Engineer: The target is the endoribonuclease YbeY from a Chloroflexota bacterium, and the binder is a small designed protein.

Target sequence: MILIIVQENFRELVADQILTSAAEAVLLECEVQDSPSLLVRITDDEELKSLNLQYRGINKTTDVLSFPTDFTDPDLESRYLGDIVISYSRAEEQAQKRGHFIEAELQLLVVHGVLHLLGYDHGELKEKEEMWSIQSRILGKLGLDIDVEDK

Starting binder, the first parent sequence: MSSEQKEKAKEIIDEIYDYLLENPKDKSNEEFLEYKIELVKKLDADPSVLKFIYGILTRGKAYV

A model of the two together, with the target as the first chain:
Amino acid sequence: MILIIVQENFRELVADQILTSAAEAVLLECEVQDSPSLLVRITDDEELKSLNLQYRGINKTTDVLSFPTDFTDPDLESRYLGDIVISYSRAEEQAQKRGHFIEAELQLLVVHGVLHLLGYDHGELKEKEEMWSIQSRILGKLGLDIDVEDK
Amino acid sequence: MSSEQKEKAKEIIDEIYDYLLENPKDKSNEEFLEYKIELVKKLDADPSVLKFIYGILTRGKAYV
């Protein structure tokens, strides 16, 4: 089950379905068969800055943070992958710079975030190439023509 | 989960996010967790919401 938690100030600006569609597209492409649960939170720069400081020791905002779950206990009816937290204002700024709509930027950030929940990373060149290849395929299936090399 | 149950779940989870923003040290507070479990029961929310609550409160490493 994918739940979308939009901070009050952004509720009228974000349709849940575009975010759930992006998350579902990742699960389908990665052949995830057990129908796991995850959260997507849309919020502001202040919350992202607080989380980035708390979990990464960096006193700056960011566009997205992904928190993979640490628990793997078998007694859950479906597993929980974790949560993805996105700054709406940072996404809006990036969409303008990249020349596409906010909805496309939010879908890019959700795709990126769910791939992290599934264990993909971009720290090493081989990992980065694999994650970018998968990201590009998923965005193409969502109908988005986005350059993902910067994410 | 019904549309009504989804909205109850979102409301509960949204309050947890807001609480943790204001109280980052309290993420493992047993009294706060017990309060939220009682709220799930009192609102007749779906018990599956508890896994989302536990997941947020037990976050480990963050990725960008």

All structures and outcomes here are computed; no experiment has checked any of them.

First variant: L21T/K61F/Y63S/V64Y. In the parent, Leu21 on helix 1 packs against the target's Glu47. The rest sit in the C-terminal loop. Lys61 grazes the target's Ser66, Phe67 and Pro68. Tyr63 pairs backbone to backbone with Ser66 and packs on Pro68, His116 and Asp121. Val64 packs on Arg56, while its backbone hydrogen-bonds to His112, His116 and His122. True or false: these swaps would boost the binder's affinity for the target?

Analyst: False; predicted affinity falls a long way, so the parent sequence stays. The model finds no placement it trusts, leaving no new contacts to read. Losing the aromatic ring at 63 may contribute, but four swaps came together and none can be singled out.

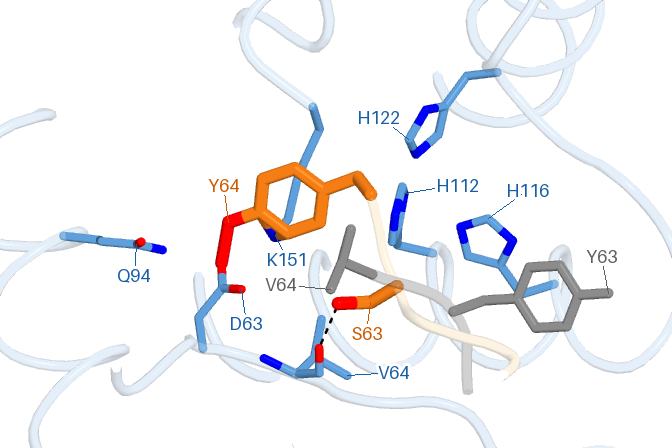
V64Y and Y63S near the target's His112, His116 and His122, with the old side chains gray, the new ones orange and the target's residues blue. Here and below, any dashes link polar atoms that lie close in one sampled model; the text counts only contacts that most of the models share.

Engineer: Next, K10E/Y17E, both on helix 1. Lys10 packs on the target's Ile5 and forms a salt bridge with Asp16. Tyr17 packs on Ile5, Leu39 and Arg41 and hydrogen-bonds to Asp83. Should this pair be avoided?

Analyst: Yes, predicted binding drops sharply, and the parent sequence is unchanged. Again there is no trustworthy placement. The likely reason is charge: each swap brings a negative side chain to a spot where the old residue met a target acid, Asp16 or Asp83. The two effects can't be separated.

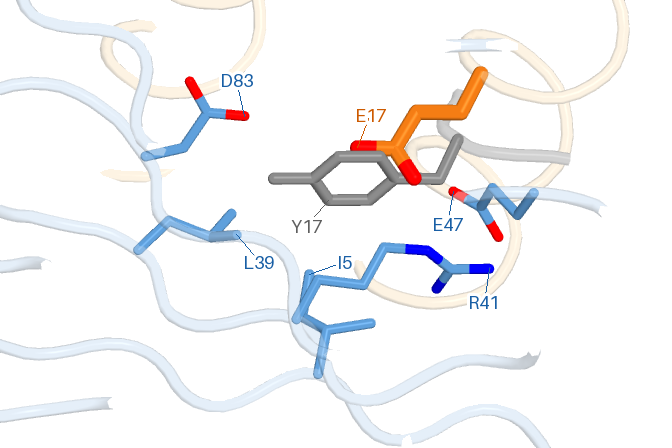
Y17E beside the target's Ile5, Leu39, Arg41 and Asp83.

Engineer: Now L21N/F52I. Leu21 still packs on the target's Glu47. Phe52, on helix 3, packs on Met1, Leu3, Ser37, Leu39 and Tyr80. Would this variant bind weaker than the parent sequence, or stronger?

Analyst: Stronger, by the model's estimate, so it becomes the parent sequence. Asn21 keeps its packing on Glu47 and adds a hydrogen bond to it. Ile52 keeps Leu3, Leu39 and Tyr80 but gives up Met1 and Ser37. Elsewhere, the binder's Lys10 gains a hydrogen bond to the backbone of the target's Ile4. A polar side chain probably suits charged Glu47 better than Leu does, though the gain can't be assigned to either swap.

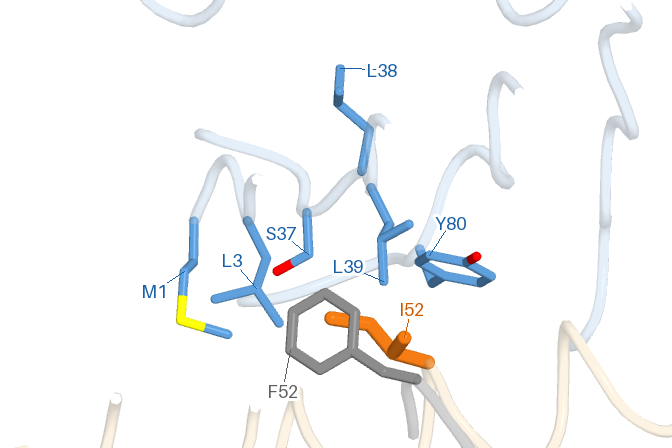
F52I among the target's Met1, Leu3, Ser37, Leu39 and Tyr80.

Engineer: Then I13V/K51I/I52F. Ile13, on helix 1, packs on the target's Ile5 and Leu39. On helix 3, Lys51 has a salt bridge with Asp73 and a hydrogen bond to the backbone of Ser78, and Ile52 packs on Leu3, Leu39 and Tyr80. True or false: affinity goes up?

Analyst: False; the prediction is a large loss, and the parent sequence stands. Val13 keeps both of its contacts. Ile51 trades the salt bridge for packing on Phe71, Asp73 and Tyr80. Phe52 reaches Met1 and Ser37 but loses Leu39. These contacts don't account for so large a fall.

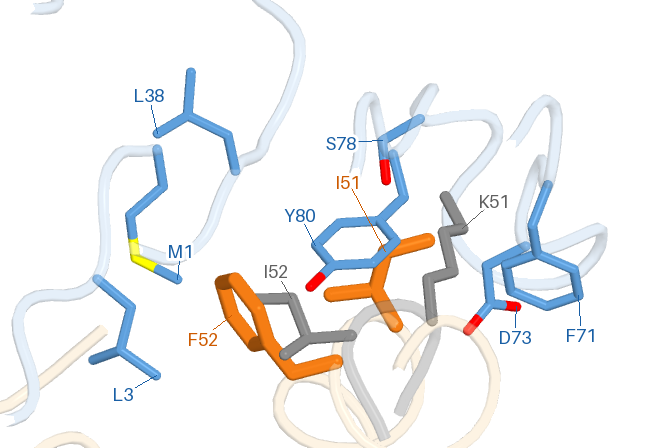
K51I and I52F near the target's Met1, Leu3, Phe71, Asp73 and Tyr80.

Engineer: Same helix 3 pair, different partner: I16F/K51I/I52F. Ile16, on helix 1, has no steady target contact; Lys51 and Ile52 touch what they did before. Should this be avoided?

Analyst: Yes, going by the prediction, which is again far weaker. The parent sequence doesn't change. Phe16 still touches nothing steadily. Ile51 packs on the target's Phe71, Leu76 and Tyr80, and Phe52 on Met1, Leu3, Ser37, Leu39 and Tyr80. The binder's Lys10 loses its hydrogen bond to the backbone of Ile4, but the helix 3 packing looks ample, so the contacts leave the size of the drop unexplained.

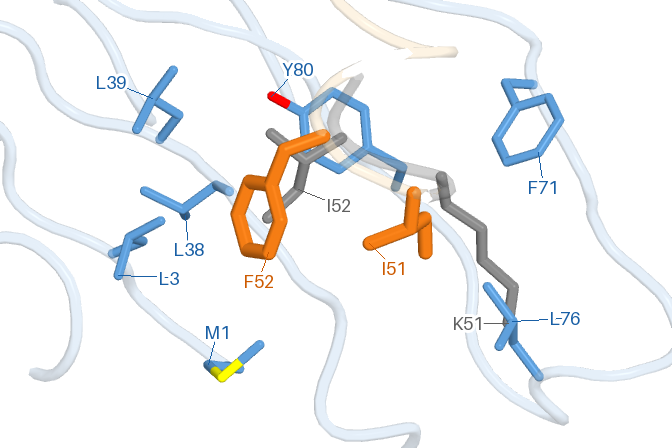
I52F and K51I near the target's Met1, Leu3, Leu39, Phe71, Leu76 and Tyr80.

Engineer: K6Y/Y63Q. Lys6, on helix 1, packs on the target's Leu3. Tyr63 has its backbone pairing with Ser66 and packs on Pro68 and His116. Weaker or stronger?

Analyst: Weaker, most likely, so the parent sequence is kept. Tyr6 still packs on Leu3. Gln63 keeps the backbone pairing and His116 but loses Pro68, perhaps because it has no ring to lay against it. The binder's Asp18 also loses its salt bridge with Arg41. The two swaps remain entangled.

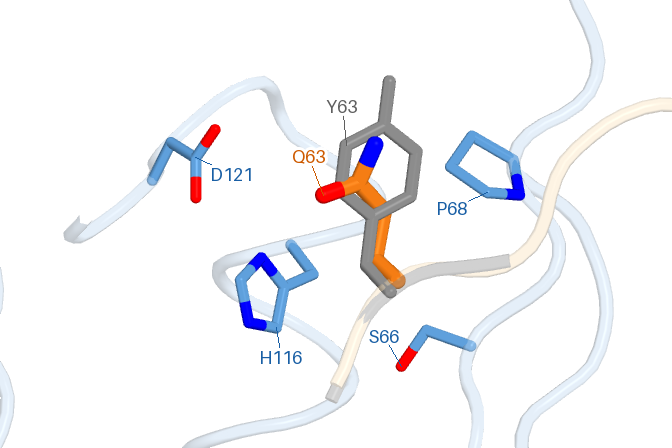
Y63Q beside the target's Ser66, Pro68, His116 and Asp121.

Engineer: D14N/S48P/V64W. Asp14, on helix 1, packs on the target's Ile5 and has a salt bridge with Arg41. Ser48, on helix 3, hydrogen-bonds to Ser37. Val64 packs on Arg56, with backbone hydrogen bonds to three histidines: 112, 116 and 122. True or false: a boost?

Analyst: False; predicted affinity goes down, and the parent sequence holds. Asn14 has only a hydrogen bond to Arg41, and Pro48 merely grazes the target. Trp64 adds packing on Thr62, His122 and Lys151 and hydrogen bonds to Thr62 and Asp63, but its backbone loses His112. One plausible cost is the missing negative charge opposite Arg41, though any of the three could matter.

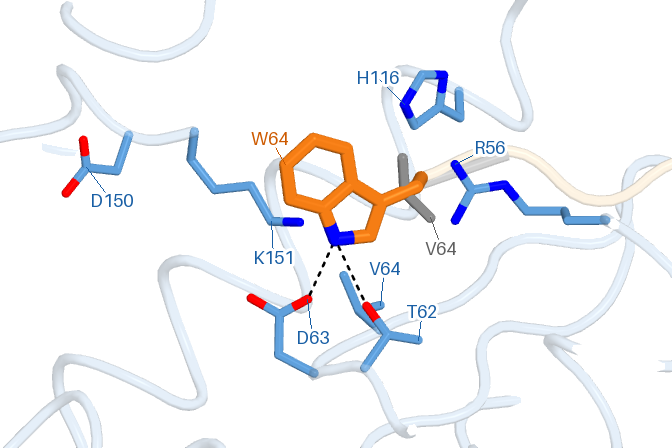
V64W near the target's Arg56, Thr62, Asp63, His116 and Lys151.

Engineer: F32L/K36G/K51I/I52F. Phe32 and Lys36, on helix 2, have no steady target contact. Lys51 has its salt bridge with the target's Asp73, and Ile52 packs on Leu3, Leu39 and Tyr80. Should this be avoided?

Analyst: No, the model expects better binding, and this variant becomes the parent sequence. Leu32 and Gly36 still touch nothing steadily. Ile51 packs on Phe71, Ser78 and Tyr80, and Phe52 covers Met1, Leu3, Ser37, Leu38, Leu39 and Tyr80. A broad aromatic ring plausibly suits that greasy patch. Yet the same helix 3 pair sat in two much weaker variants, so its effect depends on its companions, in a way the contacts don't reveal.

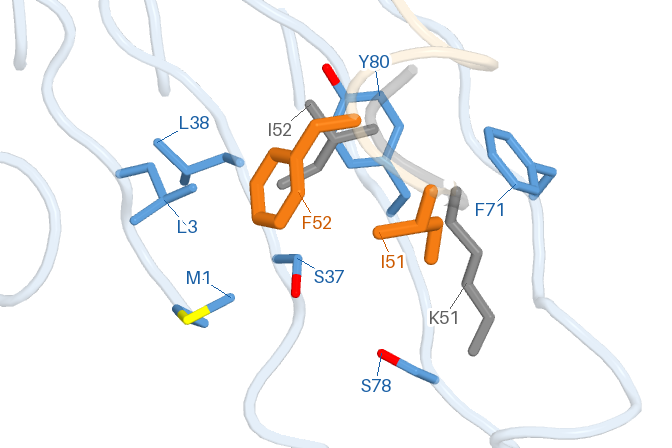
I52F and K51I near the target's Met1, Leu3, Ser37, Phe71, Ser78 and Tyr80.

Engineer: F52Y/Y63H. Phe52 covers the patch you just described. Tyr63 pairs with the target's Ser66 and packs on Pro68, His116 and Asp121. Weaker or stronger?

Analyst: Probably neither; the prediction is roughly level, so the parent sequence stays. Tyr52 loses Leu38 but gains hydrogen bonds to Ser37 and the backbone of Met1. His63 keeps everything except Asp121. Both replacements are still rings, which may be why little changes.

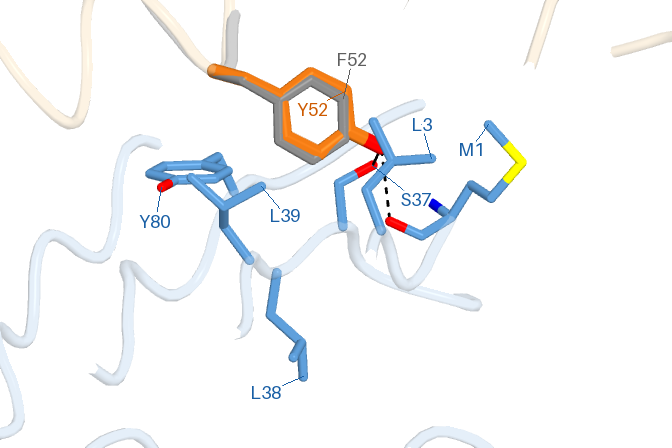
F52Y among the target's Met1, Leu3, Ser37, Leu38, Leu39 and Tyr80.

Engineer: G55W/R59H/Y63L/V64H. Gly55, on helix 3, grazes the target's Thr69, Phe71 and Tyr80. In the loop, Arg59 packs on Tyr55 and Phe67 and has a salt bridge with Asp83; Tyr63 and Val64 hold their usual contacts. True or false: affinity rises?

Analyst: False; a steep predicted drop, and no change of parent. Trp55 packs on the three residues Gly55 grazed. His59 swaps the salt bridge for a hydrogen bond to Asp83. Leu63 loses only Asp121. His64 adds hydrogen bonds to Thr62 and Asp63, but its backbone loses His112. Weaker charge pairing at Asp83 may be part of it, but the swaps can't be untangled.

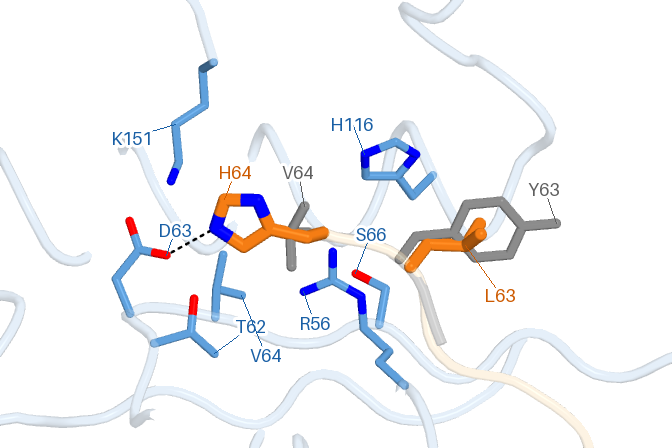
V64H and Y63L near the target's Arg56, Thr62, Asp63, Ser66 and His116.

Engineer: K6Y/S48D/Y54R. Lys6 now only brushes the target's Leu3, Ser48 brushes Met1 and Leu76, and Tyr54, on helix 3, packs on Phe71. Should this be avoided?

Analyst: Not necessarily; it is predicted to be neutral, and the parent sequence remains. Tyr6 packs on Met1 and Leu3 and hydrogen-bonds to the backbone of Ile2 and Ile4. Asp48 touches nothing steadily. Arg54 gives up Phe71 for a salt bridge with Asp73. Meanwhile the binder's Asp14 loses its salt bridge with Arg41, so gains and losses may simply cancel.

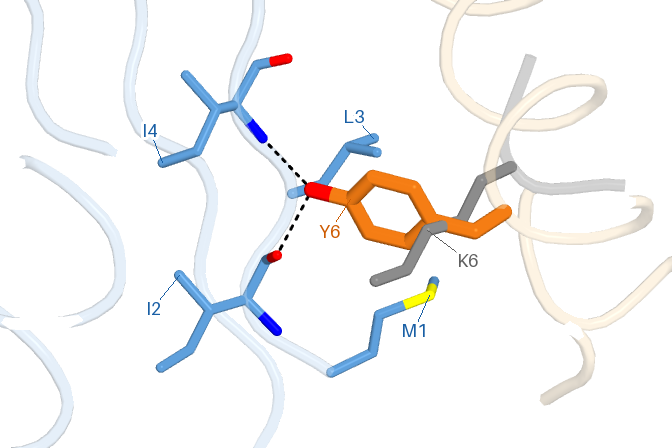
K6Y beside the target's Met1, Ile2, Leu3 and Ile4.

Engineer: N21E/I56D/Y63I. Asn21 packs on and hydrogen-bonds to the target's Glu47. Ile56, on helix 3, packs on Leu39. Tyr63 is as before. Weaker or stronger?

Analyst: Much weaker, most likely, so the parent sequence is retained. Glu21 loses steady contact. Asp56 gives up Leu39 and sits near Asp83, acid beside acid. Ile63 keeps the Ser66 pairing, Pro68 and His116 but not Asp121. Charge repulsion at 56 is a reasonable suspect, not an isolated cause.

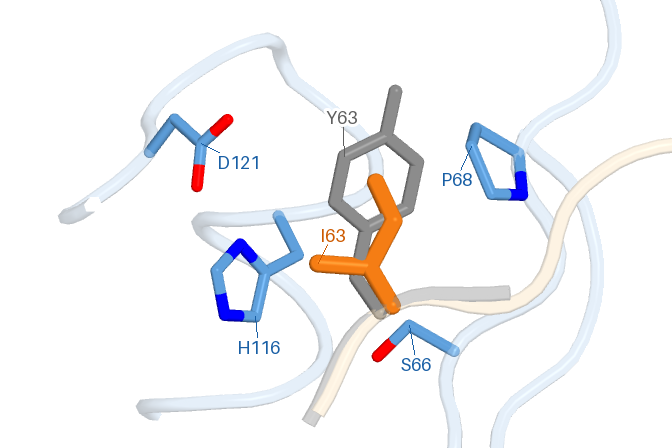
Y63I beside the target's Ser66, Pro68, His116 and Asp121.

Engineer: D14E/F52Y/G60K. Asp14 has salt bridges with the target's Arg11 and Arg41, Phe52 covers its greasy patch, and Gly60, in the loop, grazes Tyr55 and Phe67. True or false: a boost?

Analyst: False; predicted affinity stays level, as does the parent sequence. Glu14 keeps Arg11, loses Arg41 and packs on Ile5. Tyr52 keeps all of Phe52's packing and adds hydrogen bonds to Ser37 and the backbone of Met1. Lys60 forms a salt bridge with Asp70. The charge at 14 and the ring at 52 both survive, which fits a small effect.

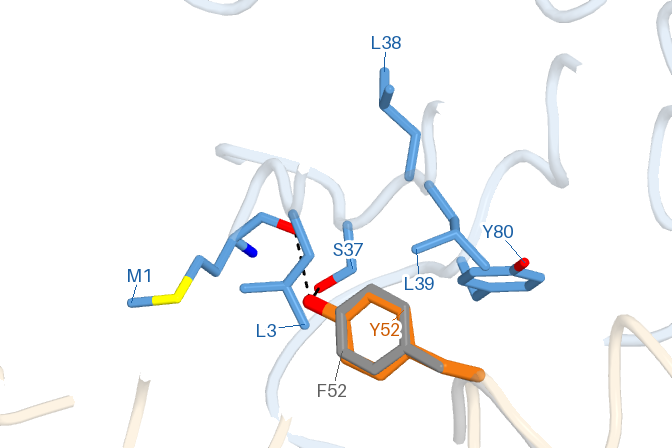
F52Y among the target's Met1, Leu3, Ser37, Leu38, Leu39 and Tyr80.

Engineer: I13V/E15L/I16F, all on helix 1. Ile13 packs on the target's Ile5; Glu15 and Ile16 have no steady target contact. Should this be avoided?

Analyst: No, predicted binding improves, and this is the new parent sequence. Val13 packs on Leu3, Ile5 and Leu39, while Leu15 and Phe16 still touch nothing steadily. Asp14 loses Arg41, and Asn21 loses its hydrogen bond to Glu47. The greasy match at 13 may help, but the contacts don't show what 15 and 16 contribute.

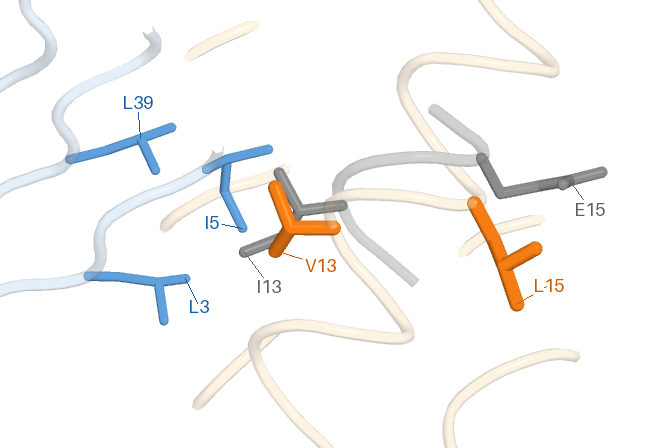
I13V and E15L near the target's Leu3, Ile5 and Leu39.

Engineer: D14Q/F52I/Y54A/T58F. Asp14 has a salt bridge with the target's Arg11, Phe52 covers its patch, Tyr54 packs on Phe71, and Thr58, on helix 3, grazes Phe71. Weaker or stronger?

Analyst: Weaker, most likely; the parent sequence stays. Gln14 packs on Ile5 but has no charge to offer Arg11, a likely cost. Ile52 keeps only Leu39 and Tyr80, Ala54 just grazes Phe71, and Phe58 has no steady contact. The blame can't be divided among the four.

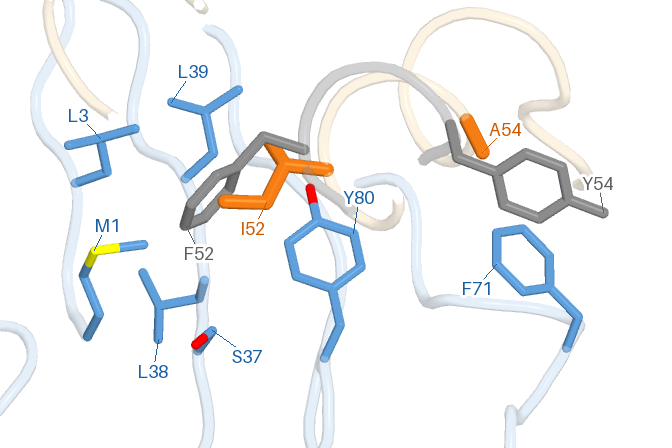
F52I and Y54A near the target's Met1, Leu3, Ser37, Leu39, Phe71 and Tyr80.

Engineer: M1I/N21R/Y54I. The binder's Met1, in the N-terminal loop, packs on the target's own Met1. Asn21 grazes Arg41 and Glu47, and Tyr54 packs on Phe71. True or false: affinity goes up?

Analyst: False; the model calls it about even, so the parent sequence is kept. Ile1 still packs on Met1. Arg21 forms salt bridges with Asp44, Glu46 and Glu47 but sits near Arg41, so attraction and repulsion may offset. Ile54 loses Phe71.

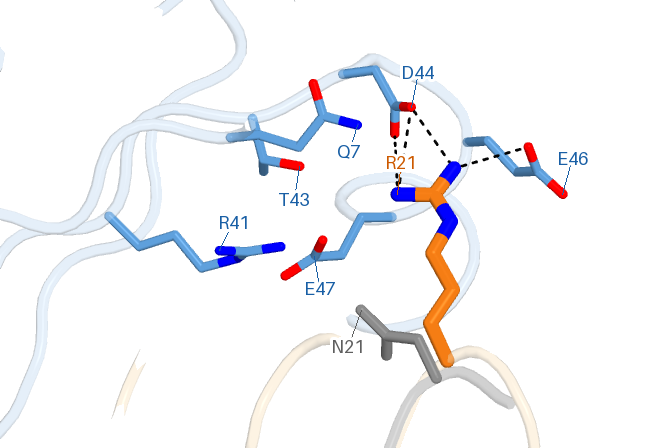
N21R near the target's Arg41, Asp44, Glu46 and Glu47.

Engineer: Which sequence comes out on top?

Analyst: The I13V/E15L/I16F variant, which also carries L21N, F32L, K36G and K51I, with Phe52 back as it began. It is predicted to bind far more strongly than the starting binder.

Final sequence: MSSEQKEKAKEIVDLFYDYLNENPKDKSNEELLEYGIELVKKLDADPSVLIFIYGILTRGKAYV

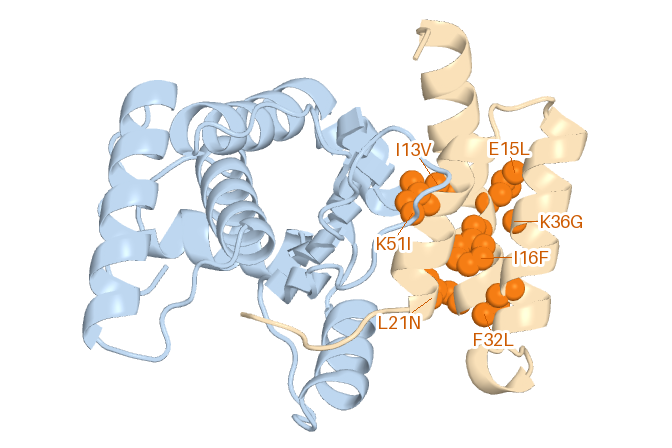
The whole final complex, target pale blue and binder pale orange, with side chains that differ from the start as orange spheres.

Engineer: So what does this target want from a binder?

Analyst: The predictions favor a greasy helix 1 and helix 3 surface against the target's Met1, Leu3, Ile5, Leu39 and Tyr80. Position 13 takes Ile or Val. Position 52 favors an aromatic: Phe and Tyr look interchangeable, while Ile appeared in one stronger and one weaker variant. Ile56 packs on Leu39, and an acid there is a poor bet beside Asp83.

Charges should complement the target's. Lys10 faces Asp16, Arg59 faces Asp83, and an acid at 14 faces Arg11; both neutral replacements at 14 came in weaker variants. Near Glu47, position 21 accepts Asn or Arg, while Glu loses contact.

In the C-terminal loop, keep Tyr63, or perhaps His, over Pro68 and His116, and keep Val64: every larger residue tried there came in a weaker variant, even when it added contacts. Position 54 is more forgiving, since Arg and Ile both came in level variants.

Most swaps arrived in groups, so these are leanings rather than rules. K51I shows why: it appeared in two much weaker variants and then in a stronger one.